An aspartate sits on a strand of the target, followed by a valine and a leucine, with a helix nearby. What should a binder offer such a surface? The target is a stress-response A/B barrel domain-containing protein from Acrasis kona, and the binder is a nanobody. All structures and binding effects here are computed estimates that only experiments could confirm.

Target sequence: MKFVLYLLLLCAAALCVERGQLQHIVLFKYKETTTQDQKFKMMKGLVNLKDRCTKPDGKKYILAASAGLQNSGEKFDKGLEQGFVLTFSNSYDRDYFVGLNKTAPYDRVHQDYIKEVSQLVSDVLVFDFNVLLN

Starting nanobody: QVQLQESGGGLVQPGGSLRLSCAASGSIFRLLEIGWYRQAPGKQREQVATIFLRVATNYADSVKGRFTISRDNAKNTVYLQMNSLKPEDTAVYYCNAKPSLDDDDGGDSWGQGTQVTVSS

This is the structural model for those sequences.
Amino acid sequence: MKFVLYLLLLCAAALCVERGQLQHIVLFKYKETTTQDQKFKMMKGLVNLKDRCTKPDGKKYILAASAGLQNSGEKFDKGLEQGFVLTFSNSYDRDYFVGLNKTAPYDRVHQDYIKEVSQLVSDVLVFDFNVLLN
Amino acid sequence: QVQLQESGGGLVQPGGSLRLSCAASGSIFRLLEIGWYRQAPGKQREQVATIFLRVATNYADSVKGRFTISRDNAKNTVYLQMNSLKPEDTAVYYCNAKPSLDDDDGGDSWGQGTQVTVSS
Repeated sequence: MKFVLYLLLLCAAALCVERGQLQHIVLFKYKETTTQDQKFKMMKGLVNLKDRCTKPDGKKYILAASAGLQNSGEKFDKGLEQGFVLTFSNSYDRDYFVGLNKTAPYDRVHQDYIKEVSQLVSDVLVFDFNVLLN
Repeated sequence: QVQLQESGGGLVQPGGSLRLSCAASGSIFRLLEIGWYRQAPGKQREQVATIFLRVATNYADSVKGRFTISRDNAKNTVYLQMNSLKPEDTAVYYCNAKPSLDDDDGGDSWGQGTQVTVSS
């Protein structure tokens, strides 16, 4: 029974992330005035972008989205409270999502989310990488 | 710690335009947020226009469509283009920066301000 469970977990992990995909990691710290309900709304809101965000042709492009609360006791969290991992097929999809270049097409649904969360957070960490090892 | 210096304020007639500049002593690229606030006599300081995470512009409702925030990373400068100015835009305009993951006292950086007066 334990052996079968370990095999299922290993198989699921091996299938979830593939080499060449891009992991977009976002961590939030909220203002002291931000309520718990607001924090939860922003957490759900970012994960829900997987279903709401589309390219101009209407196709969804966020492969995976997950979120959680900081719970490490090691004291290296730097006060960041919520963590997110979004998976993209490539850097072009991530660039469309982020919208740094306003002269290229970009995701306006995500831009509206960023404008909303900008009123609530006091700090953000963003860390992106292409999967090299798995 | 970034140091900020505003310029470009002055006296202008209603309907006129001004462009404010905020020169930074260091790179503005890594800042969480940078932008403009204003304070009119007898009023609290209010947000006018900001750039969050280099990608999201926010504007006060009273200035939407008339003001445009922009940045030049190479010059470490942020601009506020103010068009169709109204007497209610009269205020001292301040540049403000919020650093990301700063281990200093965590306070914002503020410029000294530049006066904008809209009067006939």

Numbering runs sequentially along each chain, with no antibody scheme. Mutations always belong to the binder, and each variant is compared with the parent, the best design so far.

In which direction does F52L+R54L+S100G push predicted binding? In CDR2, Phe52 rests against target Ile114, Ser118 and Val121, while Arg54 grazes target Leu100. In CDR3, Ser100 brushes the target's aspartate, Asp123.

Result: Downward, with no reliable placement on the target. Leucine may cover less of the hydrophobic patch than a flat ring does, though any of the mutations could be responsible.

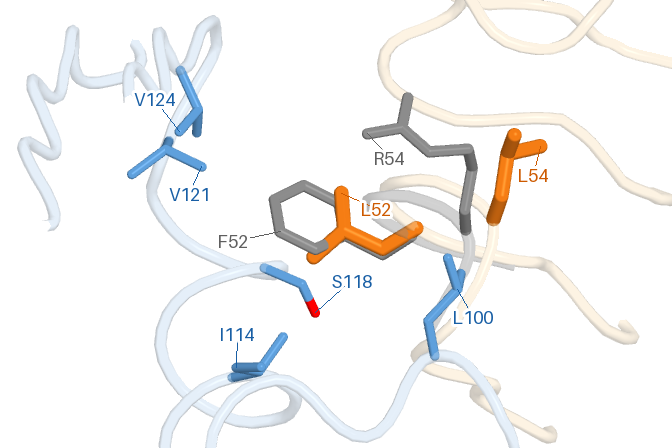
F52L and R54L overlaid on the parent's pose near target Leu100, Ile114 and Val121, with old side chains gray, new ones orange and target residues blue. In every panel, a dashed line is a polar contact in that particular model; some don't hold up in repeat predictions, and the text doesn't count them.

Would you expect F52H+N58G+L101S to loosen the binder's hold? Besides Phe52, this replaces Asn58, which hydrogen-bonds to target Ser118, and Leu101, which nestles against target Leu80, Asp123 and Leu125 and makes a backbone hydrogen bond to Asp123.

Result: Yes, it is predicted to loosen, and the model cannot settle on a pose. Two hydrophobic side chains turn polar and a hydrogen-bonding amide disappears, so several losses may add up.

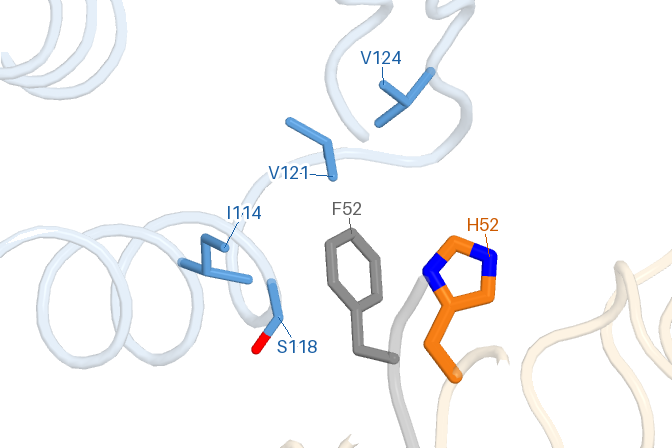
F52H overlaid on the parent's pose beside target Ile114, Ser118 and Val121.

Suppose someone swaps in F52V+S100Q+L101V. Would that be an upgrade? Phe52 lies against the target's helix, while Ser100 and Leu101 face Asp123 on its strand.

Result: No, a predicted downgrade, without a dependable pose. Valine is hydrophobic but short, and may fail to reach the surface that Phe52 covers.

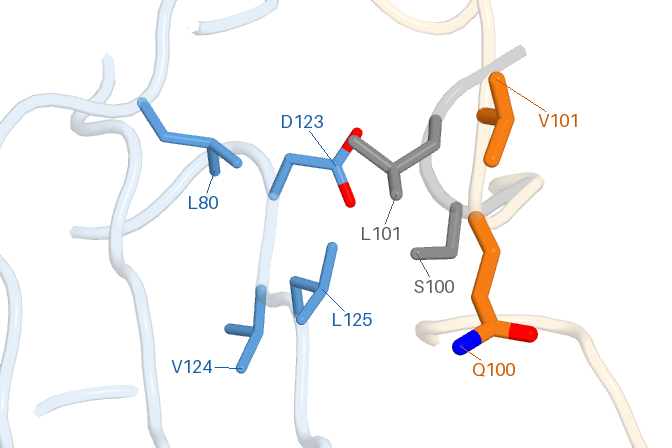
L101V and S100Q overlaid on the parent's pose near target Leu80, Asp123 and Leu125.

True or false: R54I+V55A makes a weaker binder. Arg54 only skims target Leu100, whereas Val55 leans on it and makes a backbone hydrogen bond to target Lys102.

Result: True, it is predicted to be weaker, and its placement is uncertain. Alanine keeps the backbone but offers less hydrophobic surface, which is one plausible cost.

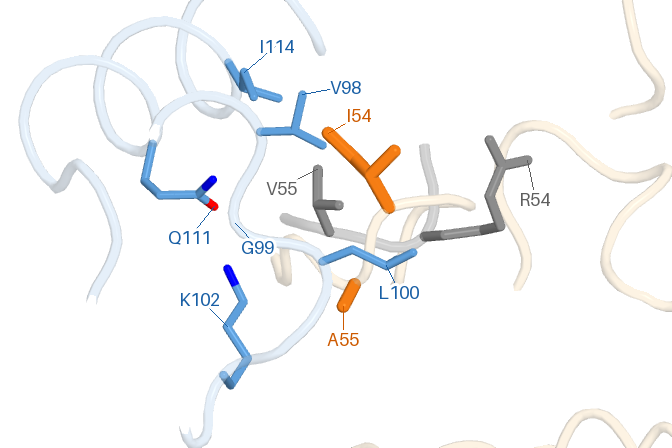
V55A and R54I overlaid on the parent's pose near target Leu100 and Lys102.

Which way does F52Y+L101V move predicted binding? It adds a hydroxyl to the ring beside target Ile114 and Val121 and shortens the side chain against target Leu80 and Leu125.

Result: Downward, and no convincing pose emerges. A buried hydroxyl needs room and a partner, which this patch may lack, but its effect is not separated from the valine's.

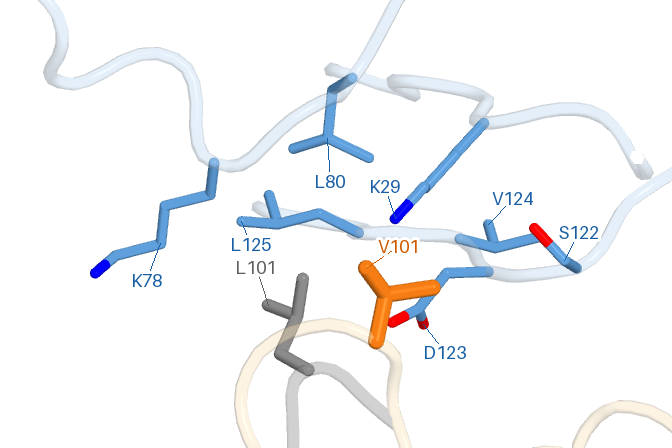
L101V overlaid on the parent's pose near target Leu80, Asp123 and Leu125.

Should V55S+T57S+S100I loosen the hold? Val55 sits against target Leu100, while Thr57 and Ser100 lightly touch target Lys115 and Asp123, respectively.

Result: Yes, the modelled hold loosens, leaving no trustworthy pose. The polarities look mismatched, with serine offered to a leucine and isoleucine to an aspartate.

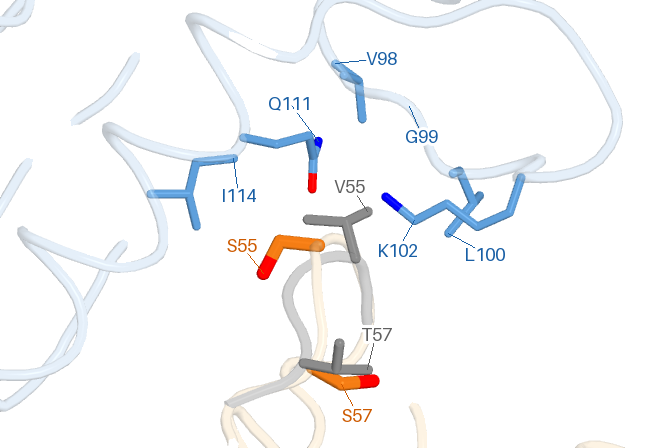
V55S and T57S overlaid on the parent's pose near target Val98, Leu100 and Ile114.

Suppose we take S100T+L101N. Is that an upgrade? Both original residues meet target Asp123, and Leu101 also reaches target Leu80 and Leu125.

Result: No, a computed downgrade, with the pose unresolved. Asparagine may give up hydrophobic contact with nothing to compensate, or threonine's extra methyl may crowd the strand.

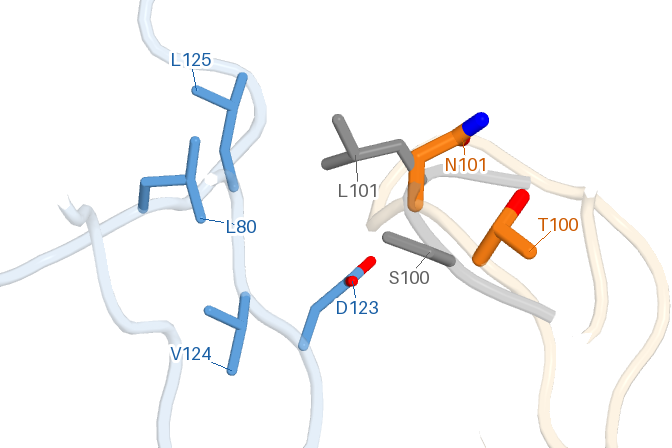
L101N and S100T overlaid on the parent's pose near target Leu80, Asp123 and Leu125.

True or false: V55I+A56Y+L101K weakens binding. Val55 contacts target Leu100 and Lys102, little Ala56 touches only target Ile114, and Leu101 covers target Leu80, Asp123 and Leu125.

Result: False, predicted binding strengthens, and this variant becomes the parent. The pose shifts, and Tyr56 spreads across target Val98, His110, Gln111 and Ile114. Ile55 only grazes target Val98 and Lys102, and Lys101 just brushes Asp123. Elsewhere, binder Leu32 gains contact with target Ser122 and framework Gln47 hydrogen-bonds to target Gln119, although binder Lys64 approaches the like-charged target Lys115. The tyrosine's broad contact is a plausible source of the gain, though it is not tested alone. Evidently Leu101 can be spared in this setting.

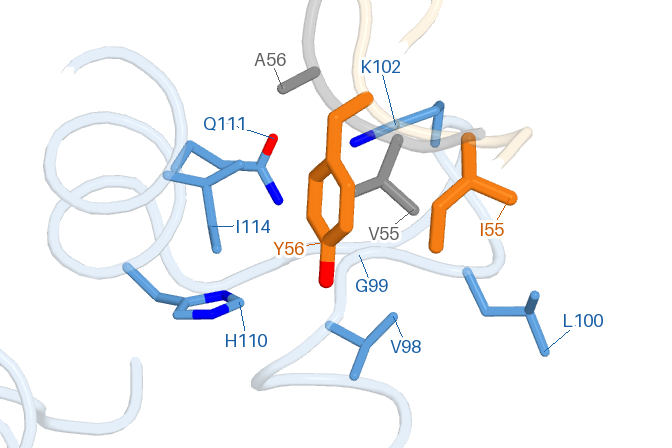
V55I and A56Y among target Val98, Leu100, His110, Gln111 and Ile114.

In which direction does L53Q+P99N push predicted binding? Leu53 presses on target Val124, and Pro99 sits at the fringe of target Ser122.

Result: Steeply downward, with no credible pose. Glutamine brings a polar amide to a hydrophobic contact, and losing proline may also slacken CDR3.

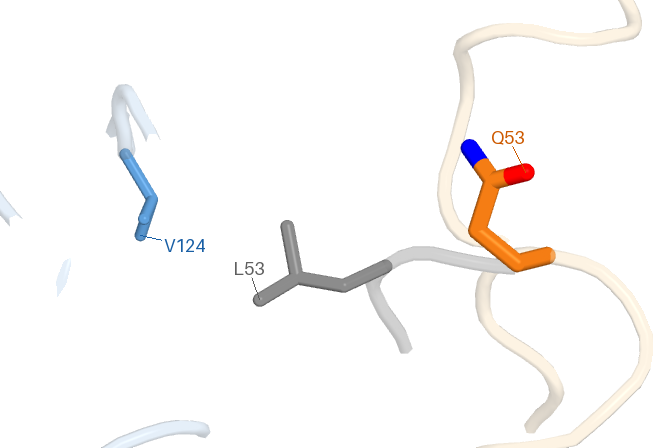
L53Q overlaid on the parent's pose beside target Val124.

Would you expect L53Y+N58D to loosen the hold? Leu53 meets target Val124, while Asn58 now lies against target Lys115 as well as hydrogen-bonding to Ser118.

Result: Yes, it is predicted to loosen greatly, and the pose is unreliable. Tyrosine may be too bulky here. Aspartate might seem suited to the nearby lysine, but any benefit fails to rescue the pair.

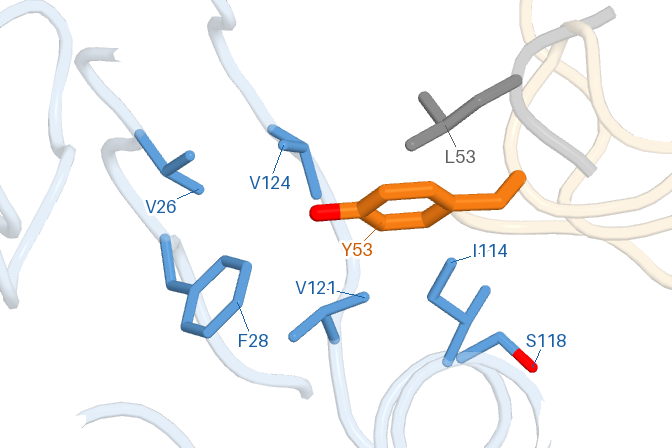
L53Y near target Val26, Phe28, Val121 and Val124.

Suppose someone swaps in Y56A+D102F. Would that be an upgrade? Tyr56 spans target Val98, His110, Gln111 and Ile114, while Asp102 hardly reaches target Lys78 and Asp123.

Result: No, the prediction is more of a wash, and the parent stays. Ala56 retains only Ile114, but Phe102 settles against target Lys78, Leu80, Asp123 and Leu125. Binder Lys64 also leaves the vicinity of target Lys115. A loss in CDR2 and a gain in CDR3 may be cancelling.

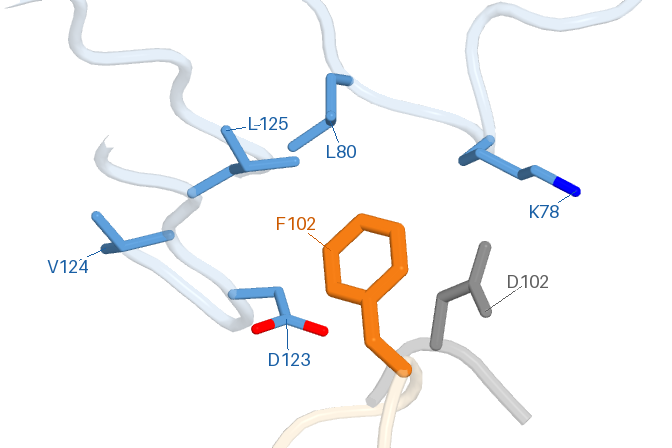
D102F near target Lys78, Leu80, Asp123 and Leu125, with the parent overlaid on the new pose.

True or false: F29E+K98R makes a weaker binder. Neither Phe29 in CDR1 nor Lys98 in CDR3 touches the target consistently.

Result: False, it is predicted to be stronger and becomes the parent. Glu29 makes no lasting contact, but Arg98 hydrogen-bonds to the backbone of target Ser118 and Val121, and binder Phe52 picks up target Val117. Arginine's guanidinium can donate several hydrogen bonds, which may outweigh its closeness to positively charged target Lys31. An indirect contribution from Glu29 remains possible.

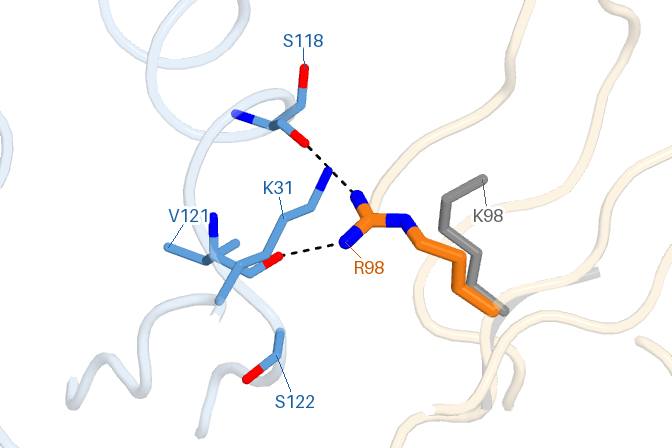
K98R beside target Lys31, Ser118 and Val121.

Where does Y56F+N58I+D103Q take predicted binding? In this parent, Tyr56 adds a hydrogen bond to the backbone of target Val98, Asn58 touches target Lys115 and bonds to Ser118, and Asp103 has no stable contact.

Result: Nowhere much, so the parent stays. Phe56 keeps the ring's contacts and Ile58 keeps Lys115, but both hydrogen bonds go, as does Phe52's contact with Val117. Gln103 remains unengaged. Meanwhile, binder Tyr59 makes a backbone hydrogen bond to target Lys115, binder Asp61 forms a salt bridge with that lysine, and binder Lys101 makes a backbone hydrogen bond to Asp123. These gains may offset the losses.

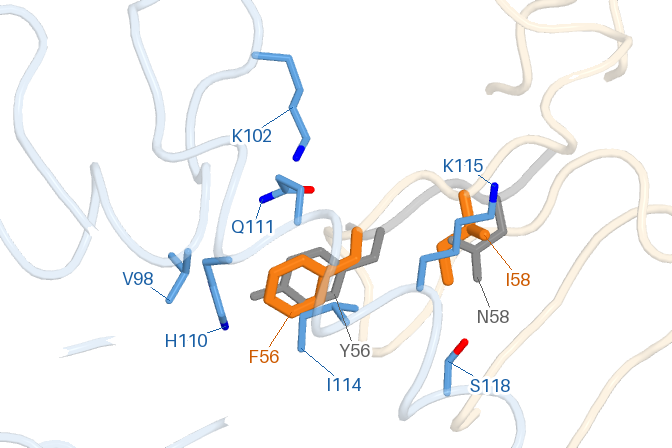
Y56F and N58I near target Val98, Ile114, Lys115 and Ser118.

Would you expect D102L+D104T to loosen the hold? Neither CDR3 aspartate keeps a regular contact with the target in this parent.

Result: No, the predicted hold tightens, and this variant becomes the parent. Leu102 lies against target Lys78, Asp123 and Leu125, and both it and binder Lys101 make backbone hydrogen bonds to Asp123. Thr104 stays clear of the target. Binder Leu32, Phe52 and Asn58 give up their contacts with target Ser122, Val117 and Lys115, respectively. Like phenylalanine earlier, leucine seems to suit this patch, and shedding negative charge near Asp123 may also help.

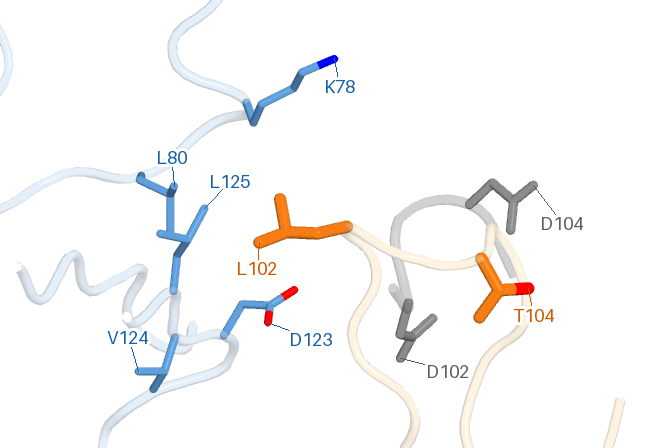
D102L and D104T near target Lys78, Asp123 and Leu125, with the parent overlaid on the new pose.

Suppose we take L53I+Y56W+S100V. Is that an upgrade? Leu53 rests on target Val124, Tyr56 retains its ring contacts and its bond to target Val98, and Ser100 now hydrogen-bonds to Asp123.

Result: No, a large predicted downgrade, with no secure pose. Valine removes the hydroxyl facing Asp123, tryptophan may overfill its site, and isoleucine branches differently from leucine. Their shares cannot be separated.

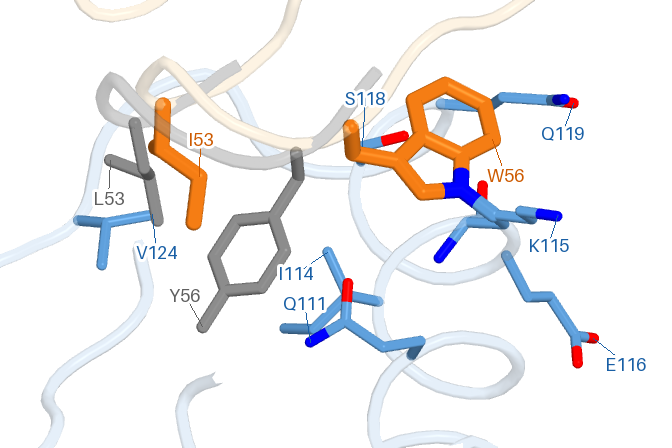
Y56W and L53I near target Gln111, Ile114, Ser118 and Val124.

True or false: F52A+Y59L+S100I weakens binding. Phe52 covers target Ile114, Ser118 and Val121, Tyr59 grazes target Lys115, and Ser100 bonds to Asp123.

Result: True, predicted binding is far weaker, and the model finds no convincing arrangement. Removing both a central ring and a hydroxyl beside the aspartate is the likely cost.

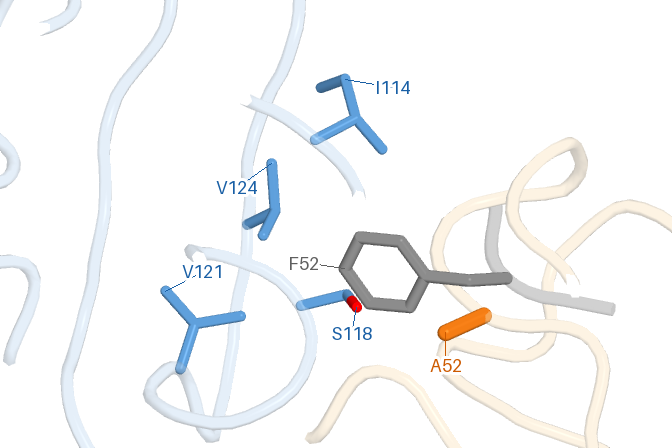
F52A overlaid near target Ile114, Ser118 and Val121.

The best design overall carries F29E+V55I+A56Y+K98R+L101K+D102L+D104T. Its predicted binding is far better than that of the starting nanobody, although the modelled interface is only moderately certain.

Final nanobody: QVQLQESGGGLVQPGGSLRLSCAASGSIERLLEIGWYRQAPGKQREQVATIFLRIYTNYADSVKGRFTISRDNAKNTVYLQMNSLKPEDTAVYYCNARPSKLDTDGGDSWGQGTQVTVSS

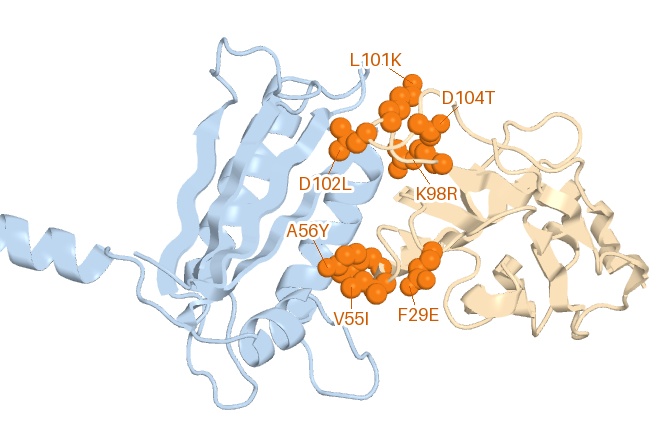
The final complex, with the target pale blue, the binder pale orange and side chains that differ from the start as orange spheres.

So what does this target want? The predictions favor a hydrophobic center, with binder Phe52 against target Ile114 and Val121, and binder Leu32 and Leu53 against target Val124. Beside it, they favor a branched hydrophobic residue at binder position 55 for target Val98 and Leu100, and tyrosine or phenylalanine at 56 along the helix. On the strand, they favor a small hydroxyl at binder position 100 and backbone hydrogen bonds from 101 and 102 to Asp123, with a hydrophobic side chain at 102 reaching target Leu125. Binder Arg98 supplies a hydrogen bond to the target backbone, and Gln47 and Asn58 add polar contacts, though Asn58 appears replaceable.

The predictions argue against replacing Phe52, Leu53 or Ser100, shrinking position 55, or leaving aspartate at 102. Every variant combines mutations, so these preferences remain inferences about each position.